# Reading a helical interface on a head-tail connector protein

The surface this binder covers lies along the helices of a head-tail connector protein from Alcaligenaceae. Leucines, a proline and aromatic rings sit there among polar and charged side chains. An 89-residue minibinder meets them mainly with its second and third helices.

Target sequence: MAILTLDQAIAHCRVESDYPADQLLPYMVAAENYVISHLNRVVFESEQALNNALDSLPSTLGAAFDAYQTALGVARQVENVAQRETMIGVAQIKYHAAQNAARRTLDGIVINGAIHAAMLLTLGNLFVNREADVVGASVAMLPTGVPELLRPYRMVQMP

Starting binder: PSPDEVMRLIEELAPAVEDFVSGGGVTFFEALAQAVETLKNVKSPELREIIIAIIESPAAIEISPEESKERLRELVPQLLEAAKRNHHQ

All structures and binding effects here come from computation, not measurement. Each candidate is compared with the parent sequence, the best design up to that point.

## The aromatic patch and the leucine-proline ridge

The first candidate carries I61L, where the binder's isoleucine rests against target Q92 and H96. It is predicted to bind far worse, and it cannot be placed reliably on the target. Leucine only moves a branch along the side chain, so shape may matter here, though the contacts offer no explanation.

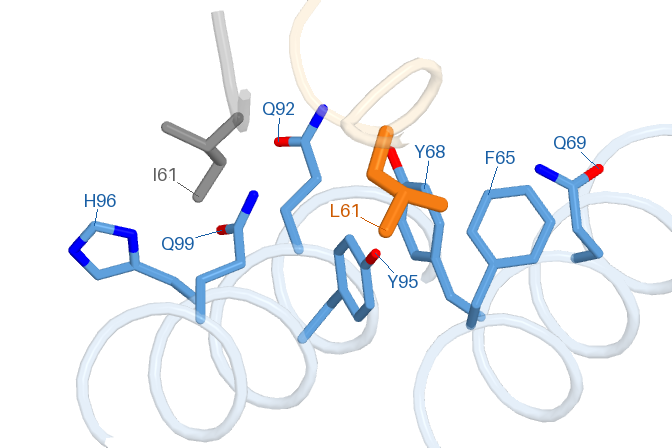
I61L overlaid on the parent's pose near target Q92 and H96, with the old side chain gray, the new one orange and target residues blue. Throughout, dashed lines are the polar contacts of just the one model drawn; only those that persist from model to model count as bonds in the text.

Next comes F28H/V36Y/I55F/A59Q. In the parent sequence, F28 covers target G62 and F65, V36 meets L54 and P58, I55 touches L106, and A59 makes a backbone hydrogen bond to Q99. Computed binding goes down sharply, leaving no dependable pose. Three side chains grow and one ring becomes more polar, so no single replacement can be blamed.

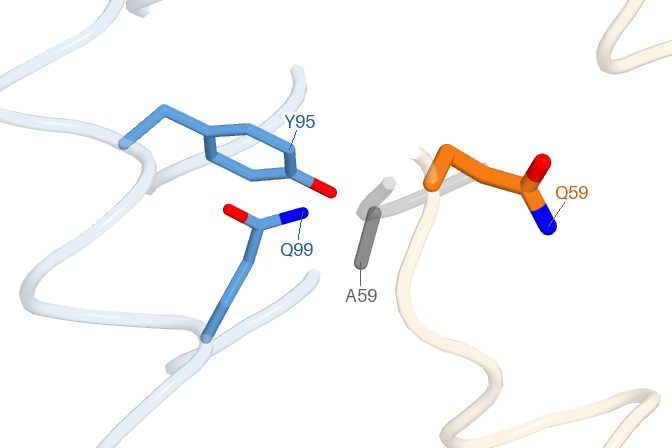
A59Q overlaid on the parent's pose, beside target Y95 and Q99.

F28W alone enlarges the binder ring that lies over target G62 and F65. This candidate is inferior by the score. The tryptophan keeps no stable contact with the target, suggesting that the space beside the glycine suits phenylalanine better than a double ring.

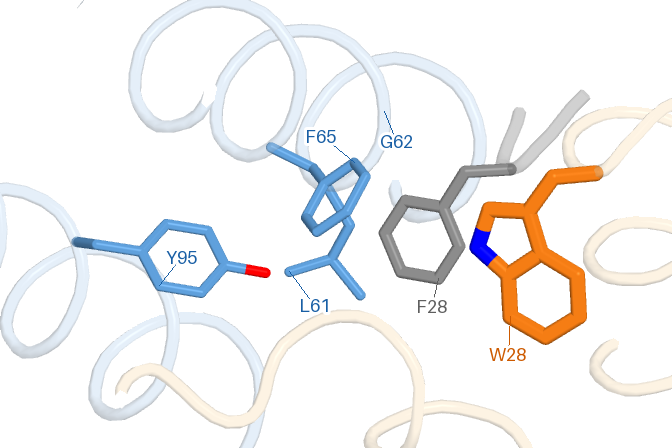
F28W with target L61, G62, F65 and Y95.

L32S/K40S changes two residues of the binder's second helix. L32 sits against target P58 and L61, while K40 touches N51 and forms a salt bridge with D55. The pair is expected to reduce affinity greatly, and the binding mode becomes uncertain. Serine can supply neither leucine's nonpolar bulk nor lysine's charge, and either loss could be responsible.

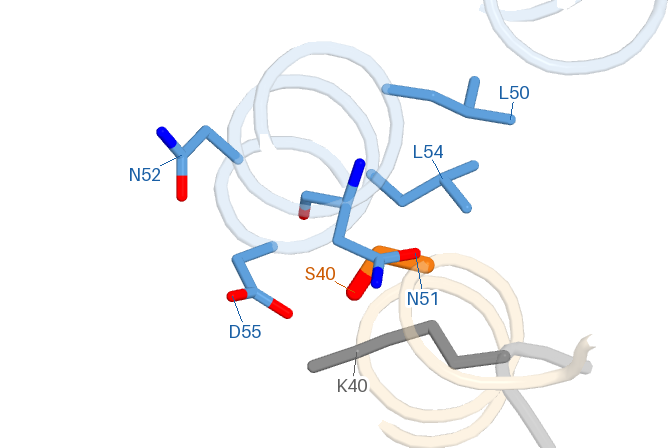
K40S overlaid on the parent's pose, near target N51, L54 and D55.

In F29S/L32D/L39M/K43R, the binder's F29 starts out against target P58 and S59, and L32 against P58 and L61. L39 only grazes the target's L54 and L106, and K43 pairs with its E47. The candidate is far inferior by the score, with no trustworthy placement. Burying aspartate against nonpolar groups is a plausible cost, though it is one change among four.

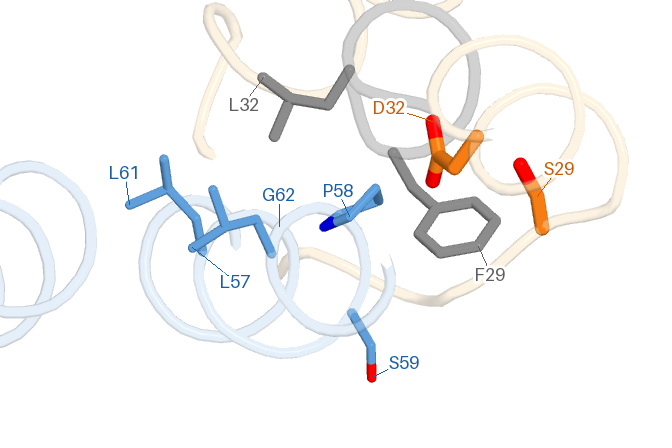
L32D and F29S overlaid on the parent's pose, around target P58, S59 and L61.

F28L/F29W/L32M/I52L reshapes the three binder residues spanning target P58 to F65, along with I52, which touches target L106. Predicted binding falls steeply, and no convincing complex emerges. All four replacements are hydrophobic, so nonpolar character alone does not seem to be enough.

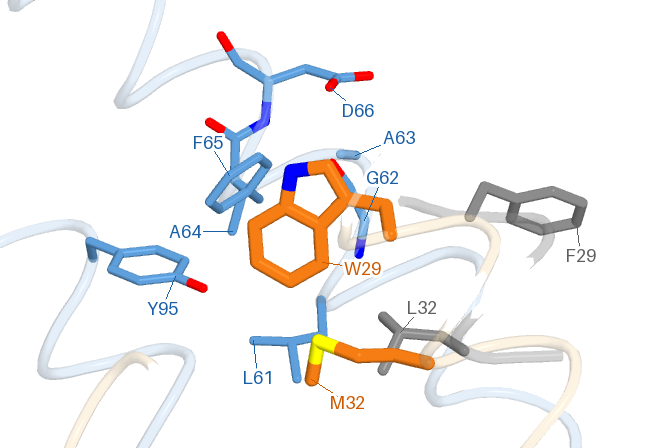
F29W and L32M overlaid on the parent's pose, near target L61, G62 and F65.

L32D/A59S alters the leucine facing target P58 and L61 and the alanine whose backbone bonds to target Q99. It is predicted to bind much worse, again without a reliable pose. Serine could in principle keep a backbone bond, which makes the charge at binder position 32 the likelier culprit, but neither is tried alone.

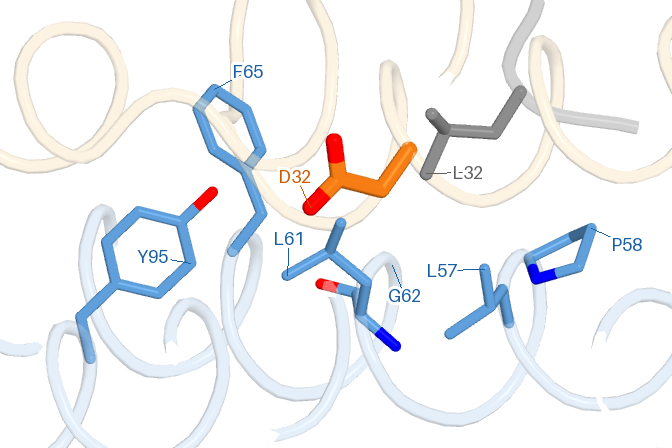
L32D overlaid on the parent's pose, facing target P58 and L61.

## Around target L106 and P58

I55V removes one carbon from a binder side chain that touches target L106. Computed binding goes down. Valine still reaches L106, but the binder's neighboring E56 stops lying against target R103. The shorter side chain may support this end of the helix less well.

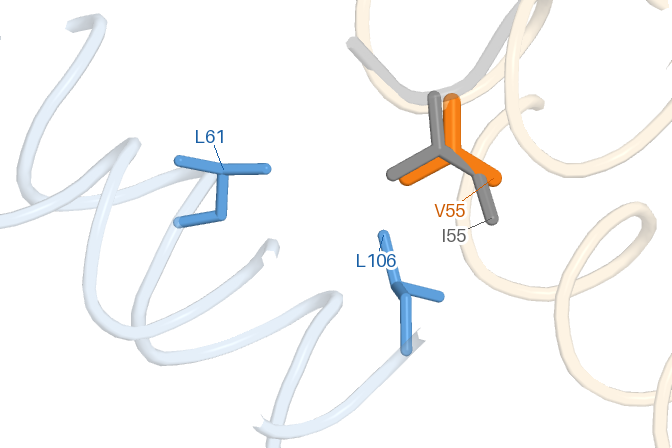
I55V with target L61 and L106.

F29E puts an acid in place of the binder ring that contacts target P58 and S59. The replacement is expected to enhance affinity, and it enters the parent sequence. Glutamate touches the same two residues, so the contacts do not account for the gain. Perhaps this position is partly exposed, letting the side chain's carbons meet the proline while its charge stays in water.

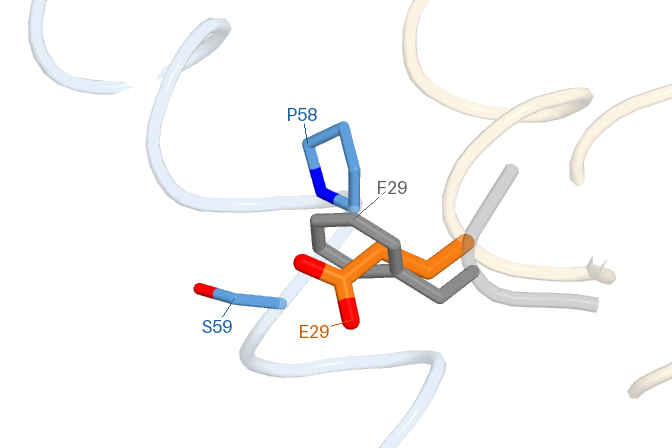
F29E beside target P58 and S59.

L32I/I55Y follows, changing the binder's contact with target P58 and L61 and one of its contacts with L106. By the score it is far inferior, and its position on the target is unresolved. Isoleucine branches close to the backbone and tyrosine adds a large ring with a hydroxyl; either might disturb the fit.

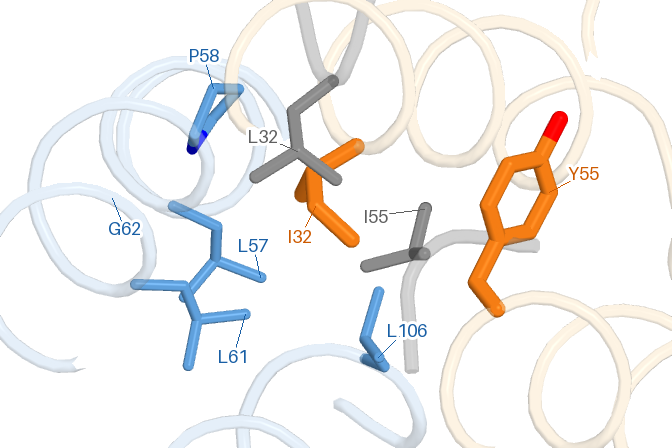
L32I and I55Y with target P58, L61 and L106.

F28V/E29K/A33Y/I55F involves the binder residues over target G62 and F65 (F28), P58 and S59 (E29), P58 (A33) and L106 (I55). A large drop in affinity is predicted, with no credible pose. The candidate removes a ring, reverses a charge and adds bulk twice, and these effects cannot be separated.

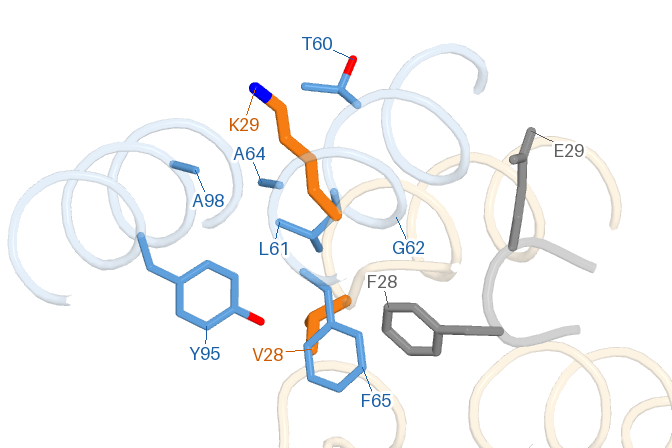
F28V and E29K overlaid on the parent's pose, near target L61, G62 and F65.

## The edges of the interface

In A60S/P77E, the binder's A60 only brushes target Y95 and Q99, and P77, in the fourth helix, has no lasting target contact. This candidate is superior by the score, so both replacements carry forward. Neither new residue touches the target consistently. Elsewhere, binder I52 gains target R103, while binder E56 gains a backbone hydrogen bond to Q99 and loses L106. The benefit may come indirectly from how the third helix settles.

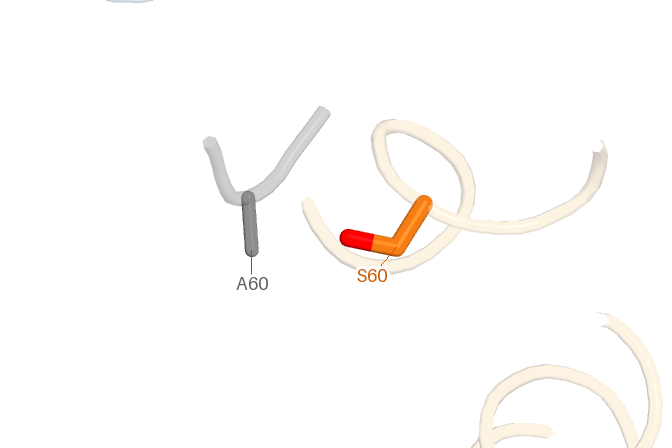
A60S with the old binder overlaid on the new pose, and no target residue close enough to draw.

E29F swaps the binder glutamate at target P58 and S59 back to phenylalanine. Computed binding goes down by a wide margin. The ring touches the same two residues, but binder F28 loses its contact with target L61. Both directions of this swap favor glutamate, possibly because a ring here hinders its neighbor's fit.

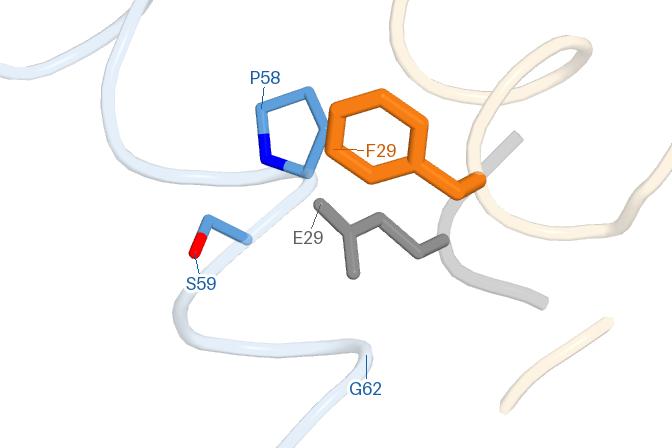
E29F with target P58, S59 and G62.

## The third helix and the target's tyrosines

E56M/P58V/E62A/S64N changes the binder's third helix and the following loop. E56 has its backbone bond to target Q99 and a salt bridge with R103. E62 hydrogen-bonds to target Q69 and holds R76 through a salt bridge and a backbone bond. The binder's own P58 skims target F65, and S64 has no regular partner.

The candidate is predicted to bind better and becomes the parent sequence. The pose shifts: M56 now lies against target Q99, R103 and L106, and A62 nestles among F65, Y68 and Y95. Binder A59 gains a backbone bond to Y95, S60 a hydrogen bond to Q99, and I63 a contact with Y68, while K40 leaves target L54. V58 and N64 make no persistent contact. Closer nonpolar packing may outweigh the two lost salt bridges, but the credit belongs to the set.

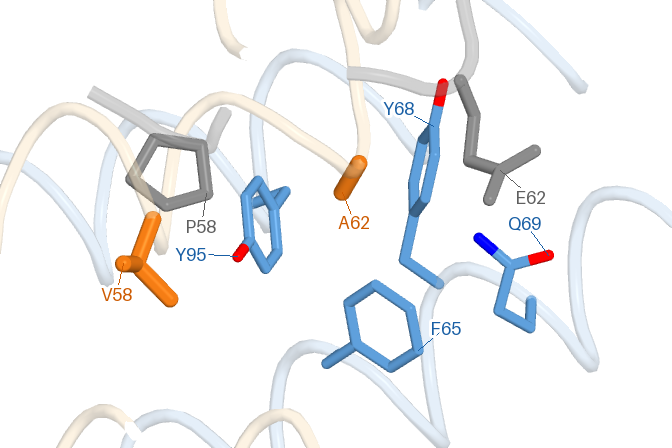
E62A and P58V, with the old binder overlaid on the new pose, near target F65, Y68, Q69 and Y95.

I55W/I63F enlarges two binder isoleucines, the first touching target L106 and the second Y68 and Y95. Computed binding is essentially unchanged, and the parent sequence stays. W55 extends its reach to target L57, L61 and A102, F63 adds Q92 and H96, and binder A59 meets Q99. More contact brings no predicted gain, perhaps because accommodating the rings has a cost.

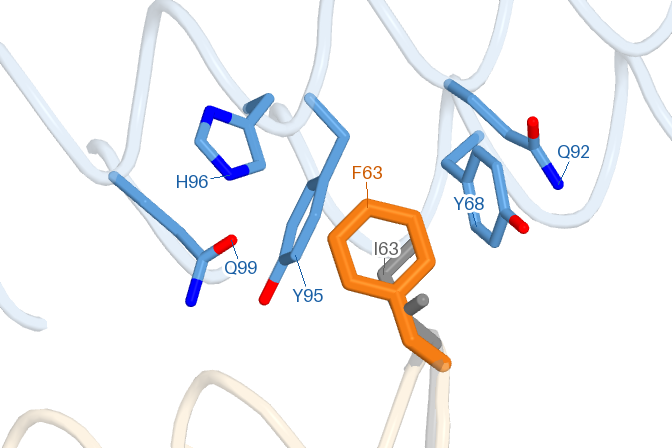
I63F among target Y68, Q92, Y95, H96 and Q99.

## What this surface wants

The best design carries F29E/E56M/P58V/A60S/E62A/S64N/P77E. It is predicted to bind far better than the starting binder, with a confidently modelled interface.

Final binder: PSPDEVMRLIEELAPAVEDFVSGGGVTFEEALAQAVETLKNVKSPELREIIIAIIMSVASIAINPEESKERLRELVEQLLEAAKRNHHQ

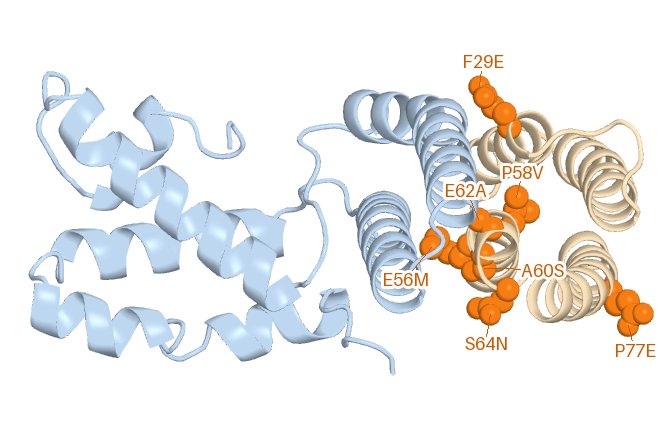
The final complex, with the target pale blue, the binder pale orange and side chains that differ from the start as orange spheres.

On the binder's second helix, the predictions favor F28, L32, A33 and V36 along the target's nonpolar ridge from L54 to F65. They prefer glutamate to phenylalanine at binder position 29, and the best design keeps K40 paired with target D55.

On the third helix, they favor hydrophobic I52, I55 and M56 around target L106, small A59 and A62 near target Y95, S60 bonded to Q99, and I63 against the two tyrosines. Several of these are supported only as part of a group.

The predictions argue against tryptophan at binder position 28, valine at 55 and, in the starting design, leucine at 61. Every candidate that changes L32 also fares much worse, though always alongside other replacements. Overall, they favor a close fit with a polar edge over simply adding larger rings.